# Side-chain preferences of a nanobody against a putative rhamnosyl transferase

The starting design is a 115-residue nanobody that rests all three of its CDR loops on a largely helical surface of a putative rhamnosyl transferase from Roseobacteraceae. All structures and binding outcomes described here are computed, not measured.

Target sequence: MLTIYQTRYSFFHPSPGWRSSASKEKDALFDAGRLERRAYFFEKVTLQSLADQTDEDFILNVLASEDMPKPFANRLTEACKDILGDRAHIIFGASEAPPRVHFRSYRWEHHSSEKWCAQVVLDDDDAVSMDFNEKLKAEAKSVESLRSRGEKFGCISFANGLTALFRDETLELHRLNKPAINLGLAIVAPSKSRYNLFNISHNNVPRDRPTRVIYSQTPYYIRSLHDDNDSRGRYQEDAVSPDSMMKYFPFLKHIVTEWKVLEVPKNK

Starting design: QLQLVESGGGLVQAGGSMRLSCAASRNVFLAYVGWHRQAPGKQRELVAKILAGITFYADSVKGRFTISRDNTKNTVYLQMNSLKVEDTAVYYCAASLYSSLGPYWGQGTQVTVSS

Structure prediction before any mutation:
């Protein structure tokens, strides 16, 4: 079972029809401050969480814009090579094609020798637990059995994780339980399948396809909140200490040296 | 391995300006950069940092000091204006890589502000 992590990294694909809107969207996407922020979280959170995997047998495909500013394109390349080596692959994709085309074409060309794969969505600022890949492969066997009934693909979702709030040089961690969250959402299909998570509405995947939702007492992911531009994030209940989570997310040992950790009420 | 070398320190009169430089030994982007200082008999304190593309300053230097980065030279700067005698200290550069456990430190550069 091959596991393929798929990450969009400041990839520009214009909305159909509107040239002036497309130009402004591209300028905002390539703002140097924004790119530096994305690079920090991708390097220190996302790539590090993959480097910490107990099952190291996976690949990461990163989709970036072919016209990304060169200093940031070089930074992305160096970070991926240094942290993951040959397991990381970067697609500098043309803006005319959508993410689903870039990821599928790359998988067909480079990763189609394997019979079966699990395709995983992982945003460029999110993380997975150190045992995520191992657990995903174990669960994928049950979804593969469902395929024998003529289903085109099966899905795996991990409900339990954490939210990391990065704000004003501080870090807070909070428990999160969200079935069918699009973080770490996987499809299990033949490696030559035309399906990927970018041509299927992830909101409908649990309702429309055989889905194995994993409920556990241990967290399997971290969703990062660090930008004032989204509908972030008021303070969430059920805080936990980063120290108590380092056994699941070893990379947090680095994070807590750079961010101030807020005191957590006594609850472990 | 990352080596950091500070330069630009020395003697300056109160009210003057000085720019410190911190050169990194590798052509690599730094995930974290910071300037700290240690005055005689005091603990090392943060002066300024760039973290996730955002700058932070200690209250004692806000408005007078500016941290910046030149990615083409792998160099971090601390521009210090309106210097006060209280700014007299050894100034240390700190930086981290995306793959390192903690920050690397320079050897320090002396800044002395005379009245």
């Amino acid at each position: 079972m091959l596991t393929i992590y798929q990450t969009r990294y400041s990839f520009f694909h214009p909305s159909p029809g509107w040239r002036s809107s497309a130009s402004k969207e591209k300028d905002a996407l390539f703002d140097a401050g924004r790119l530096e922020r994305r690079a920090y979280f991708f390097e220190k959170v996302t790539l590090q969480s993959l480097a910490d995997q107990t099952d190291e047998d996976f690949i990461l495909n990163v989709l970036a814009s072919e016209d990304m500013p060169k200093p940031f394109a070089n930074r992305l390349t160096e970070a991926c090579k240094d942290i993951l080596g040959d397991r990381a692959h970067i697609i500098f994709g043309a803006s005319e094609a959508p993410p689903r085309v870039h990821f599928r074409s790359y998988r067909w060309e480079h990763h189609s020798s394997e019979k079966w794969c699990a395709q995983v969505v992982l945003d460029d600022d999110d993380a997975v637990s150190m045992d995520f890949n191992e657990k995903l492969k174990a669960e994928a066997k049950s979804v593969e059995s469902l395929r024998s009934r003529g289903e085109k693909f099966g899905c795996i979702s991990f409900a339990n994780g954490l939210t990391a709030l990065f704000r004003d040089e501080t870090l807070e961690l909070h428990r999160l339980n969200k079935p069918a969250i699009n973080l770490g959402l996987a499809i299990v299909a033949p490696s030559k399948s035309r399906y990927n998570l970018f041509n299927i509405s992830h909101n409908n995947v649990p309702r429309d396809r055989p889905t194995r939702v994993i409920y556990s007492q241990t967290p399997y992911y971290i969703r990062s909140l660090h930008d004032d531009n989204d509908s972030r994030g008021r303070y969430q209940e059920d805080a936990v200490s980063p120290d108590s989570m380092m056994k699941y997310f070893p990379f947090l040992k680095h994070i807590v040296t750079e961010w101030k950790v807020l005191e957590v009420p006594k609850n472990k | 391995q990352l080596q950091l070398v500070e330069s630009g320190g020395g003697l300056v009169q109160a009210g003057g300006s000085m720019r410190l430089s911190c050169a990194a030994s590798r052509n690599v982007f730094l995930a974290y950069v910071g300037w700290h200082r240690q005055a005689p008999g005091k603990q090392r304190e943060l002066v300024a940092k760039i973290l996730a593309g955002i700058t932070f300053y200690a209250d004692s230097v806000k408005g007078r000091f500016t941290i910046s980065r030149d990615n083409t030279k792998n160099t971090v700067y601390l521009q210090m204006n309106s210097l006060k005698v209280e700014d007299t200290a050894v100034y240390y550069c700190a930086a981290s890589l995306y793959s390192s456990l903690g920050p690397y430190w320079g050897q320090g550069t002396q800044v002395t502000v005379s009245s």

Residues are numbered sequentially along each chain, not by an antibody scheme. In the binder's CDR1, Phe29 lies against target Arg75, and Ala31 against target Tyr40 and Lys44. CDR2 brings Leu51 and Ala52 onto an aromatic patch that includes target Tyr40 and Trp259. In CDR3, Ser96 hydrogen-bonds to target Glu258, while Tyr98 spans target Glu43, Ala79, Asp82 and Ile83.

Each round makes one or two changes to the best binder so far, called the reference, and is judged against it.

## 1. Ala31Arg/Leu51Ile

Against the reference, the Ala31Arg/Leu51Ile variant loses heavily on predicted affinity. Ala31 originally touches target Tyr40 and Lys44, and Leu51 meets target Tyr40, Glu258 and Trp259. The variant cannot be placed reliably. A long cationic side chain beside target Lys44 could cause crowding and repulsion, but the two changes are not separated.

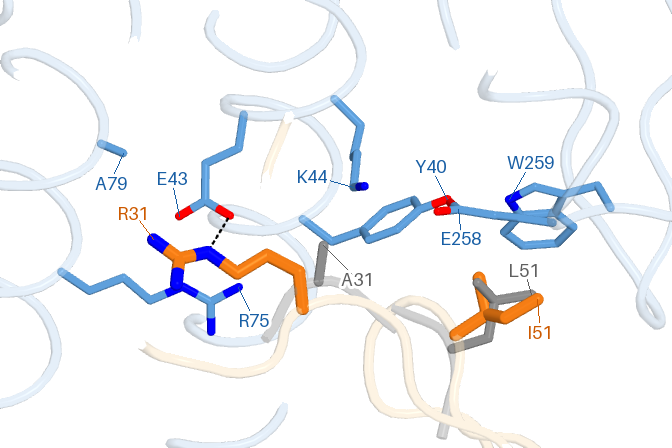
Ala31Arg/Leu51Ile near target Tyr40, Lys44, Glu258 and Trp259, with old side chains in gray, new ones in orange and target residues in blue. Each close-up shows one of several predicted models, with close polar atoms joined by dashes; the text goes by what most predictions agree on, which may be fewer bonds.

## 2. Leu51Ile/Ser96Thr

On this prediction, Leu51Ile/Ser96Thr would make binding weaker. Both original residues contact target Glu258, Leu51 by packing and Ser96 by a hydrogen bond, and their replacements have no dependable modelled position. Each change adds a branch next to the backbone, which may be awkward even though the chemistry is conserved.

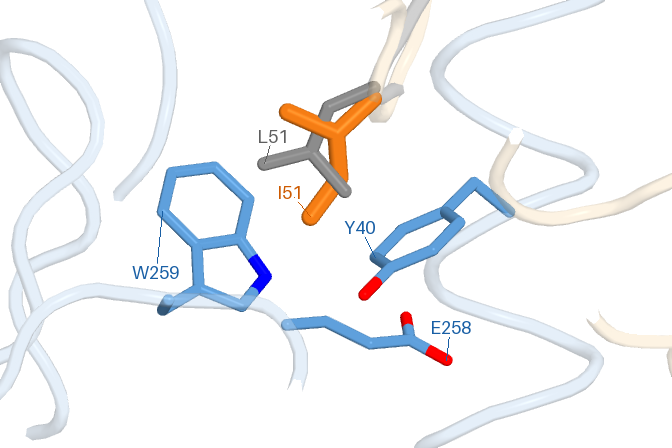
Leu51Ile beside target Tyr40, Glu258 and Trp259.

## 3. Ala52Tyr

With Ala52Tyr in place, predicted binding is far weaker than for the reference. The alanine methyl group nestles among target Tyr40, Phe41 and Trp259, whereas the tyrosine variant yields no trustworthy complex. These aromatic residues probably leave too little room for another ring.

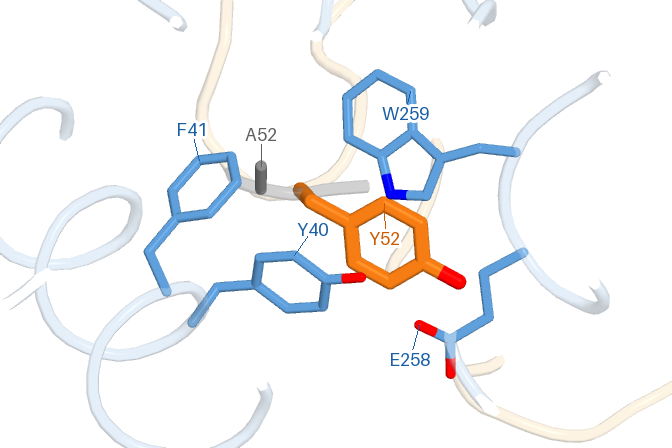
Ala52Tyr among target Tyr40, Phe41, Glu258 and Trp259.

## 4. Gly53Tyr

Gly53Tyr is predicted to reduce binding sharply. Gly53 only grazes target Glu36, yet replacing it leaves the binding mode uncertain. Glycine permits tight approaches and backbone angles that other residues disfavor, and either property may matter in this loop.

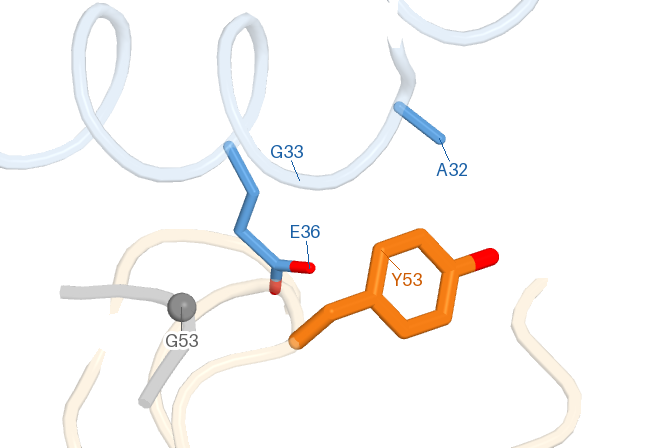
Gly53Tyr overlaid on the reference pose, near target Ala32, Gly33 and Glu36.

## 5. Tyr32Gly/Tyr98His

Under Tyr32Gly/Tyr98His, computed affinity hardly moves, and the reference stays. Gly32 gives up the tyrosine's contact with target Glu258. His98 still meets target Glu43, Ala79 and Ile83, but loses target Asp82 and a backbone hydrogen bond to target Gln48.

Elsewhere, binder Lys49 trades its salt bridge with target Glu169 for a hydrogen bond to the backbone of target Glu258. Binder Ala52 leaves target Trp259, and binder Arg69 no longer sits near the like charge of target Arg75. These gains and losses may roughly cancel.

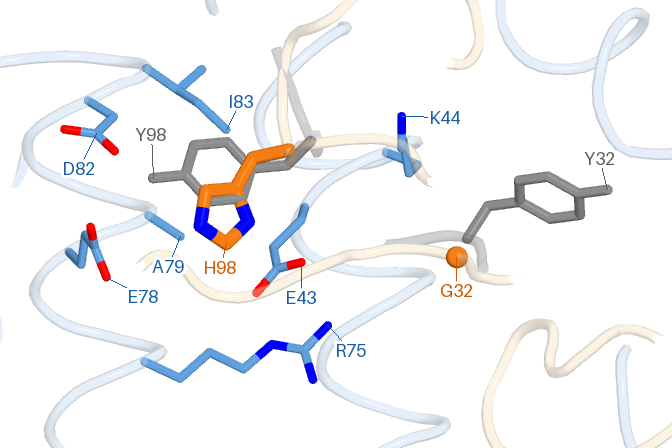
Tyr32Gly/Tyr98His with target Glu43, Ala79, Asp82 and Ile83.

## 6. Tyr98Ile/Ser100Thr

The Tyr98Ile/Ser100Thr variant loses to the reference on predicted affinity. Tyr98 provides broad packing around target Ala79, and the Ser100 backbone hydrogen-bonds to target His254. The new contacts cannot be established. Two β-branched residues might distort CDR3, although either change alone could be responsible.

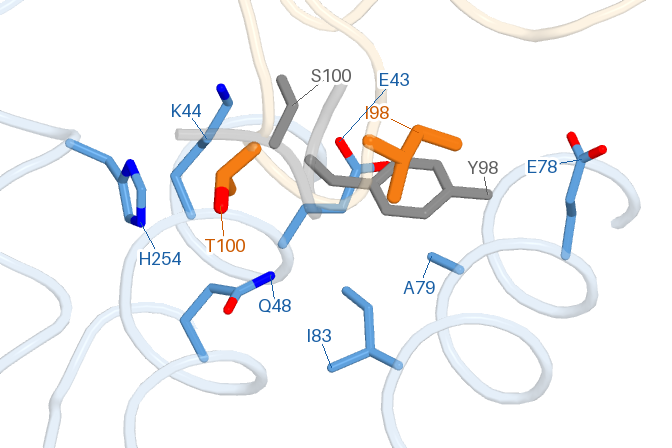
Tyr98Ile/Ser100Thr with target Glu43, Gln48, Ala79 and His254.

## 7. Phe29Trp/Tyr32Arg

As modelled, Phe29Trp/Tyr32Arg would make binding much weaker. In the reference, Phe29 rests on target Arg75 and Tyr32 on target Glu258. Tryptophan can stack on arginine, and arginine can pair with glutamate, but no convincing complex emerges. Chemically plausible partners may still lack the geometry to interact.

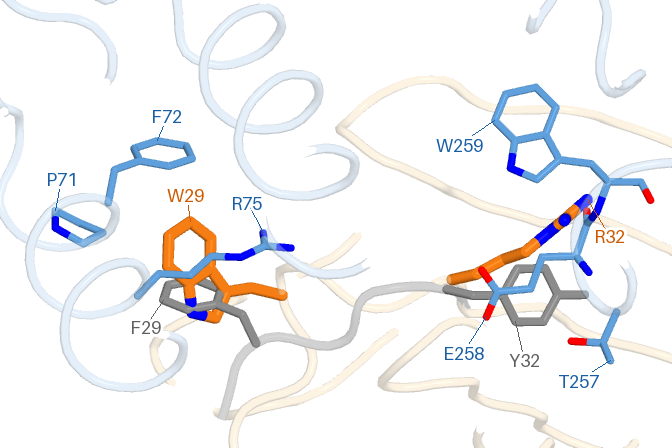
Phe29Trp/Tyr32Arg overlaid on the reference pose, near target Phe72, Arg75 and Glu258.

## 8. Phe29Ser/Tyr98Asn

With Phe29Ser/Tyr98Asn, binding is expected to be far weaker than for the reference. Small polar groups replace the rings that cover target Arg75 and the surface around target Ala79, and the variant has no well-defined placement. Lost packing is a likely cause, with each position's share unknown.

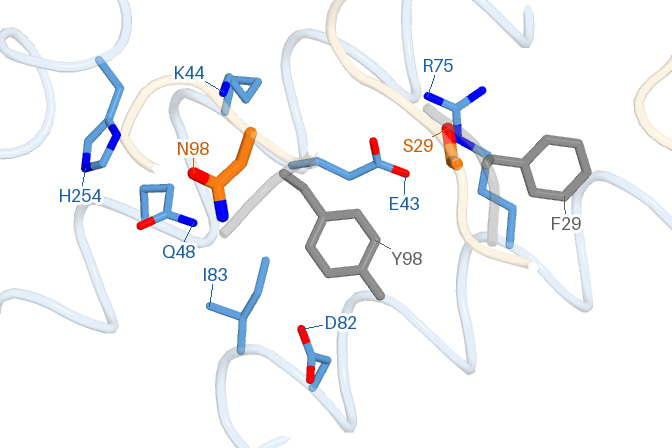
Phe29Ser/Tyr98Asn overlaid on the reference pose, near target Glu43, Arg75, Asp82 and Ile83.

## 9. Leu97Thr

Leu97Thr is predicted to enhance binding and is carried forward in the new reference. Threonine keeps the backbone hydrogen bond that leucine makes to target Lys44. The gains appear elsewhere: binder Lys49 hydrogen-bonds to the backbone of target Glu258, and binder Pro103 meets target Thr257. The smaller, more polar side chain may therefore act indirectly, by adjusting how the loops settle.

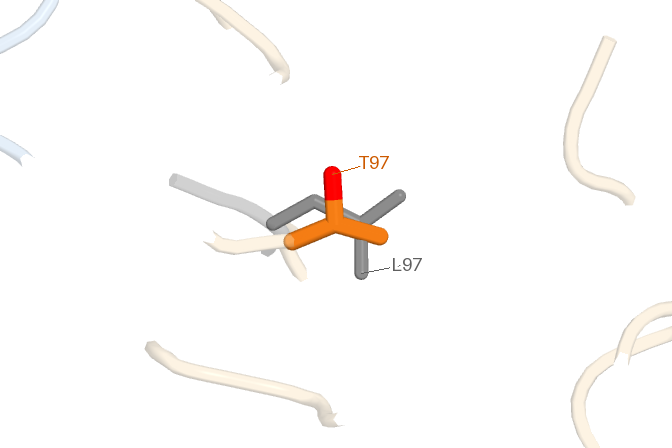
Leu97Thr, with no target residue close enough to be drawn.

## 10. Gly53Tyr

Under Gly53Tyr, now alongside Thr97, predicted affinity falls steeply. The glycine again just brushes target Glu36, and the variant again cannot be positioned with confidence. The same result in two backgrounds suggests a constraint local to CDR2.

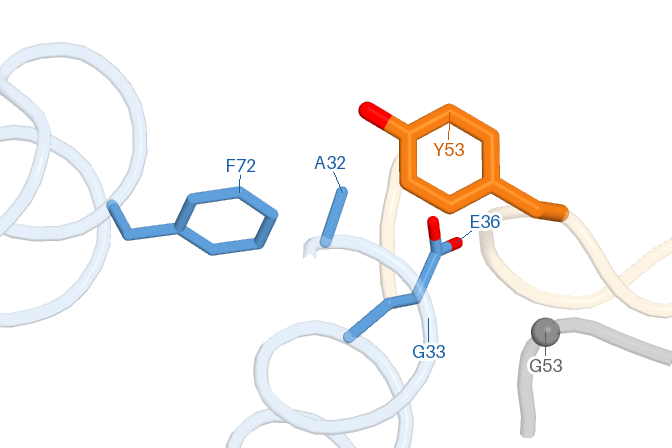
Gly53Tyr overlaid on the reference pose, near target Ala32, Gly33, Glu36 and Phe72.

## 11. Ser96Asp/Gly102Gln

The Ser96Asp/Gly102Gln variant trails the reference by a wide margin in computed affinity. In the current reference, Ser96 hydrogen-bonds to both target Lys44 and Glu258, while Gly102 skims target His254. The variant's contacts are unresolved. Aspartate could repel target Glu258, and glutamine could crowd the histidine.

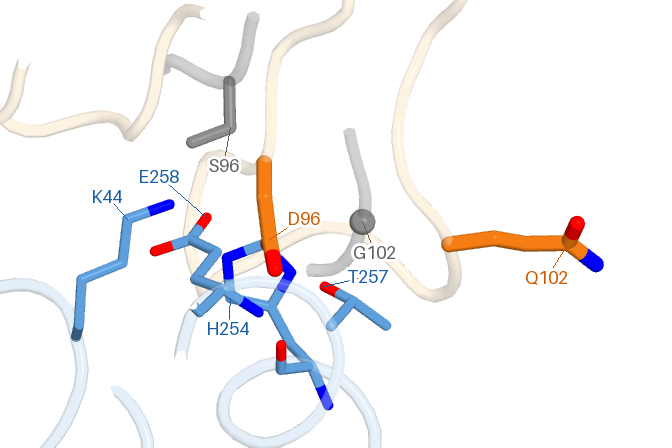
Ser96Asp/Gly102Gln overlaid on the reference pose, near target Lys44, His254, Thr257 and Glu258.

## 12. Tyr98Asp

On this prediction, Tyr98Asp would weaken binding greatly. Tyr98 now lies across target Glu43, Glu78, Ala79 and Asp82. No reliable structure is obtained for the variant, but a carboxylate on this acidic surface would probably be repelled, besides offering less packing.

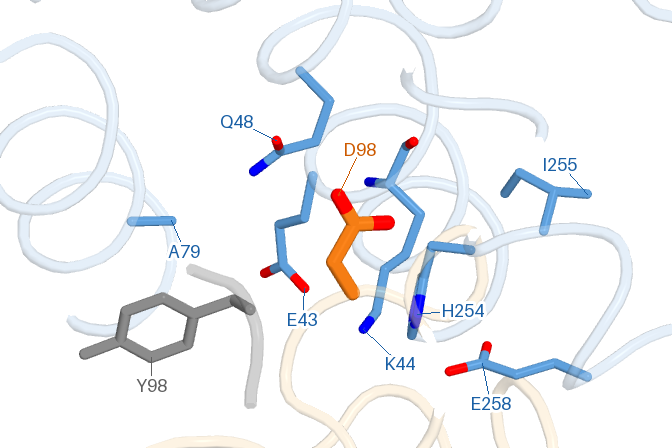
Tyr98Asp overlaid on the reference pose, near target Glu43, Lys44, Gln48 and Ala79.

## 13. Ile54Arg

With Ile54Arg in place, predicted binding is stronger, and Arg54 joins Thr97 in the reference. Isoleucine packs against target Arg37, whereas arginine brings a like charge close to it. Binder Pro103 also loses its contact with target Thr257. These contacts do not explain the improvement. Attraction to nearby target Asp168 and Asp228 is conceivable, but neither forms a modelled salt bridge with Arg54.

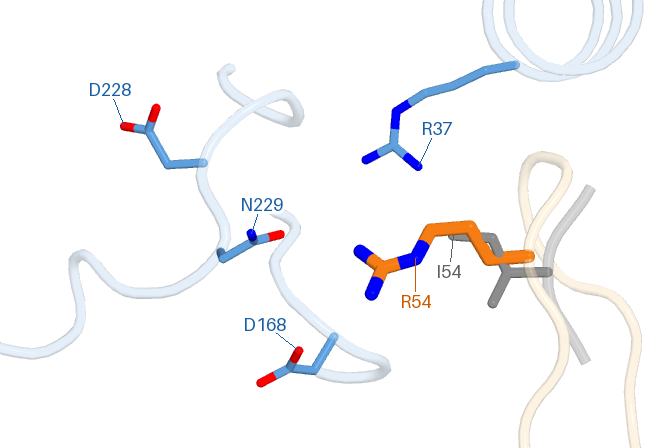
Ile54Arg with target Arg37, Asp168, Asp228 and Asn229.

## 14. Tyr98Pro

Tyr98Pro is predicted to reduce binding severely. It removes the ring that covers target Glu43, Glu78, Ala79 and Asp82, and leaves the bound arrangement in doubt. Proline offers less surface and restricts the backbone, which CDR3 may accommodate poorly in this sequence.

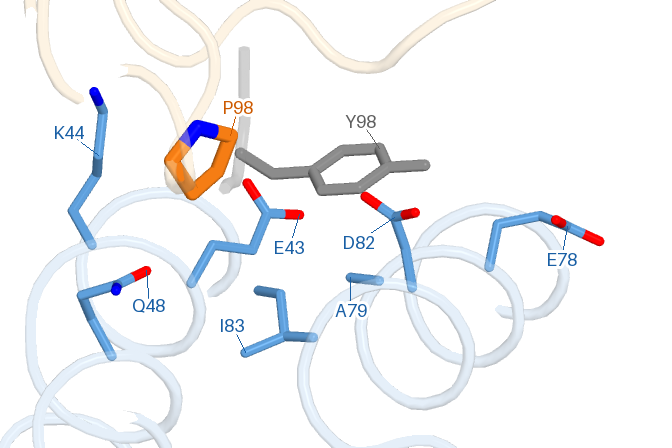
Tyr98Pro overlaid on the reference pose, near target Glu43, Glu78, Ala79 and Asp82.

## 15. Phe29Gly

Under Phe29Gly, modelled affinity drops markedly. Glycine scarcely reaches target Arg75, on which the phenyl ring rests, and binder Lys49 loses its hydrogen bond to the backbone of target Glu258. This single change suggests that the ring is an anchor, perhaps through a cation–π interaction.

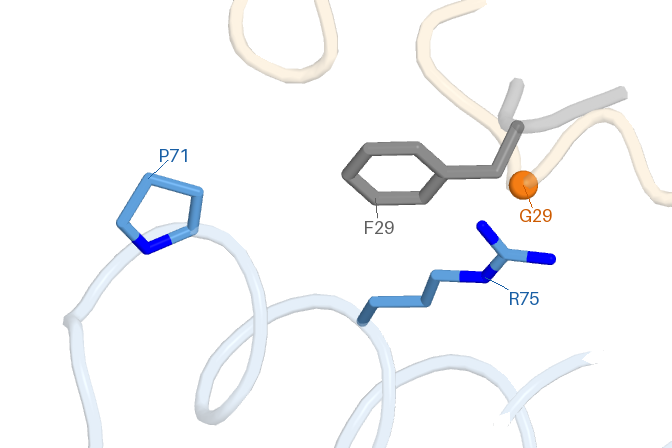
Phe29Gly beside target Pro71 and Arg75.

## 16. Ala31Pro/Tyr98Pro

Against the reference, the Ala31Pro/Tyr98Pro variant wins on predicted affinity, and both changes are carried forward. Ala31 by now makes only glancing contact with target Tyr40, Glu43, Lys44 and Arg75, whereas Pro31 packs against target Tyr40 and Lys44. Pro98 gives up target Glu78 and Asp82, retains target Glu43 and Ala79, and makes a backbone hydrogen bond to target Gln48. Binder Arg54 also gains packing against target Arg37, and the backbone of binder Gly102 hydrogen-bonds to target His254.

Tyr98Pro alone is strongly unfavorable in this same reference, so Pro31 appears to alter how it is accommodated, possibly by reseating the loops. Ala31Pro is not tested alone, and the gain belongs to the pair.

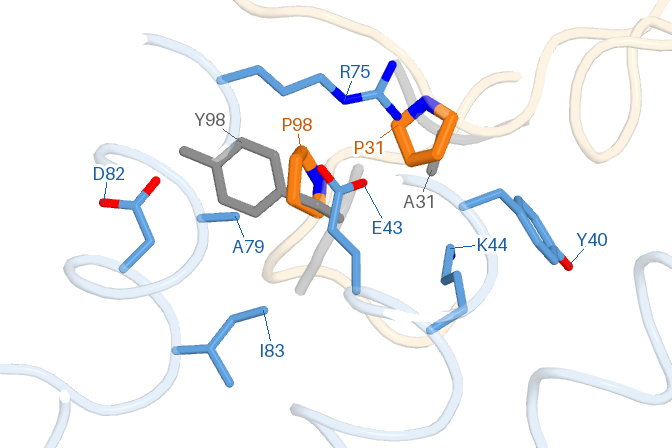
Ala31Pro/Tyr98Pro with target Tyr40, Glu43, Lys44 and Ala79.

## 17. Gly53Gln

As computed, Gly53Gln would make binding far weaker, so the reference stands. Glycine makes only marginal contact with target Glu36, and the glutamine variant has no credible placement. A flexible polar residue thus fares poorly, as tyrosine does, which suggests that the position needs glycine's small size or backbone freedom.

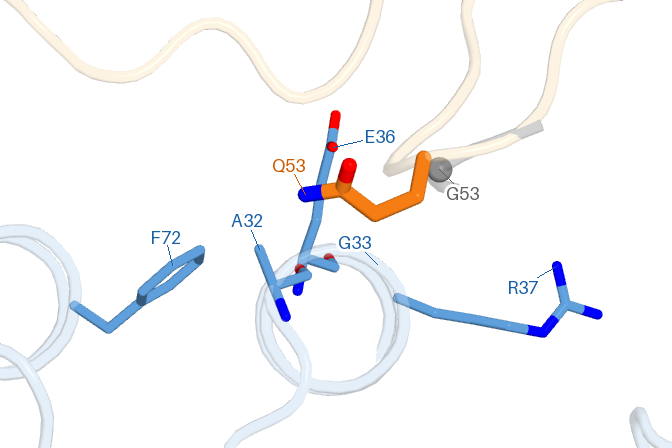
Gly53Gln overlaid on the reference pose, near target Gly33, Glu36, Arg37 and Phe72.

## The final design and the target's preferences

The best design in the series is Ala31Pro/Ile54Arg/Leu97Thr/Tyr98Pro. It is predicted to bind far better than the starting design, and its interface is modelled with confidence.

Final design: QLQLVESGGGLVQAGGSMRLSCAASRNVFLPYVGWHRQAPGKQRELVAKILAGRTFYADSVKGRFTISRDNTKNTVYLQMNSLKVEDTAVYYCAASTPSSLGPYWGQGTQVTVSS

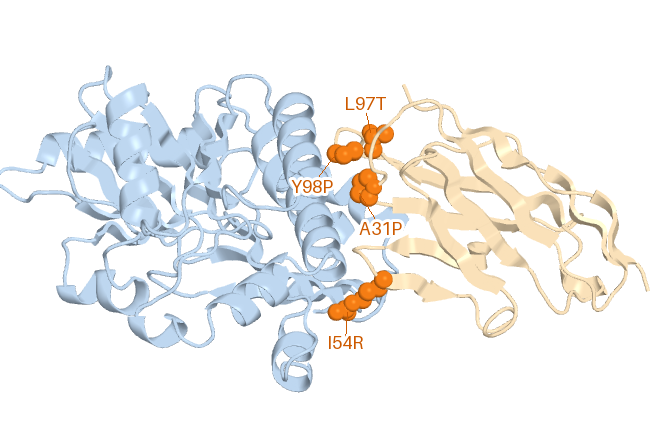
The whole final complex, with the target in pale blue, the binder in pale orange and side chains that differ from the start as orange spheres.

The predictions favor a binder that keeps Phe29 against target Arg75 and covers the aromatic patch around target Tyr40 with compact nonpolar residues: Pro31, Leu51 and Ala52, followed by glycine at 53. Polar contacts surround this core. Binder Ser96 hydrogen-bonds to target Lys44 and Glu258, and binder Lys49 and Arg69 form salt bridges with target Glu169 and Glu36, respectively. Those bridges, like the packing of binder Phe56 on target Asp168 and Glu169, are modelled but not tested by substitution.

The predictions also favor threonine at binder position 97, arginine at 54, and proline at 98 when Pro31 accompanies it. They disfavor a bulky ring at 52, replacement of Gly53, removal of the ring at 29, and a negative charge at 98, which faces the acidic surface around target Glu43 and Asp82.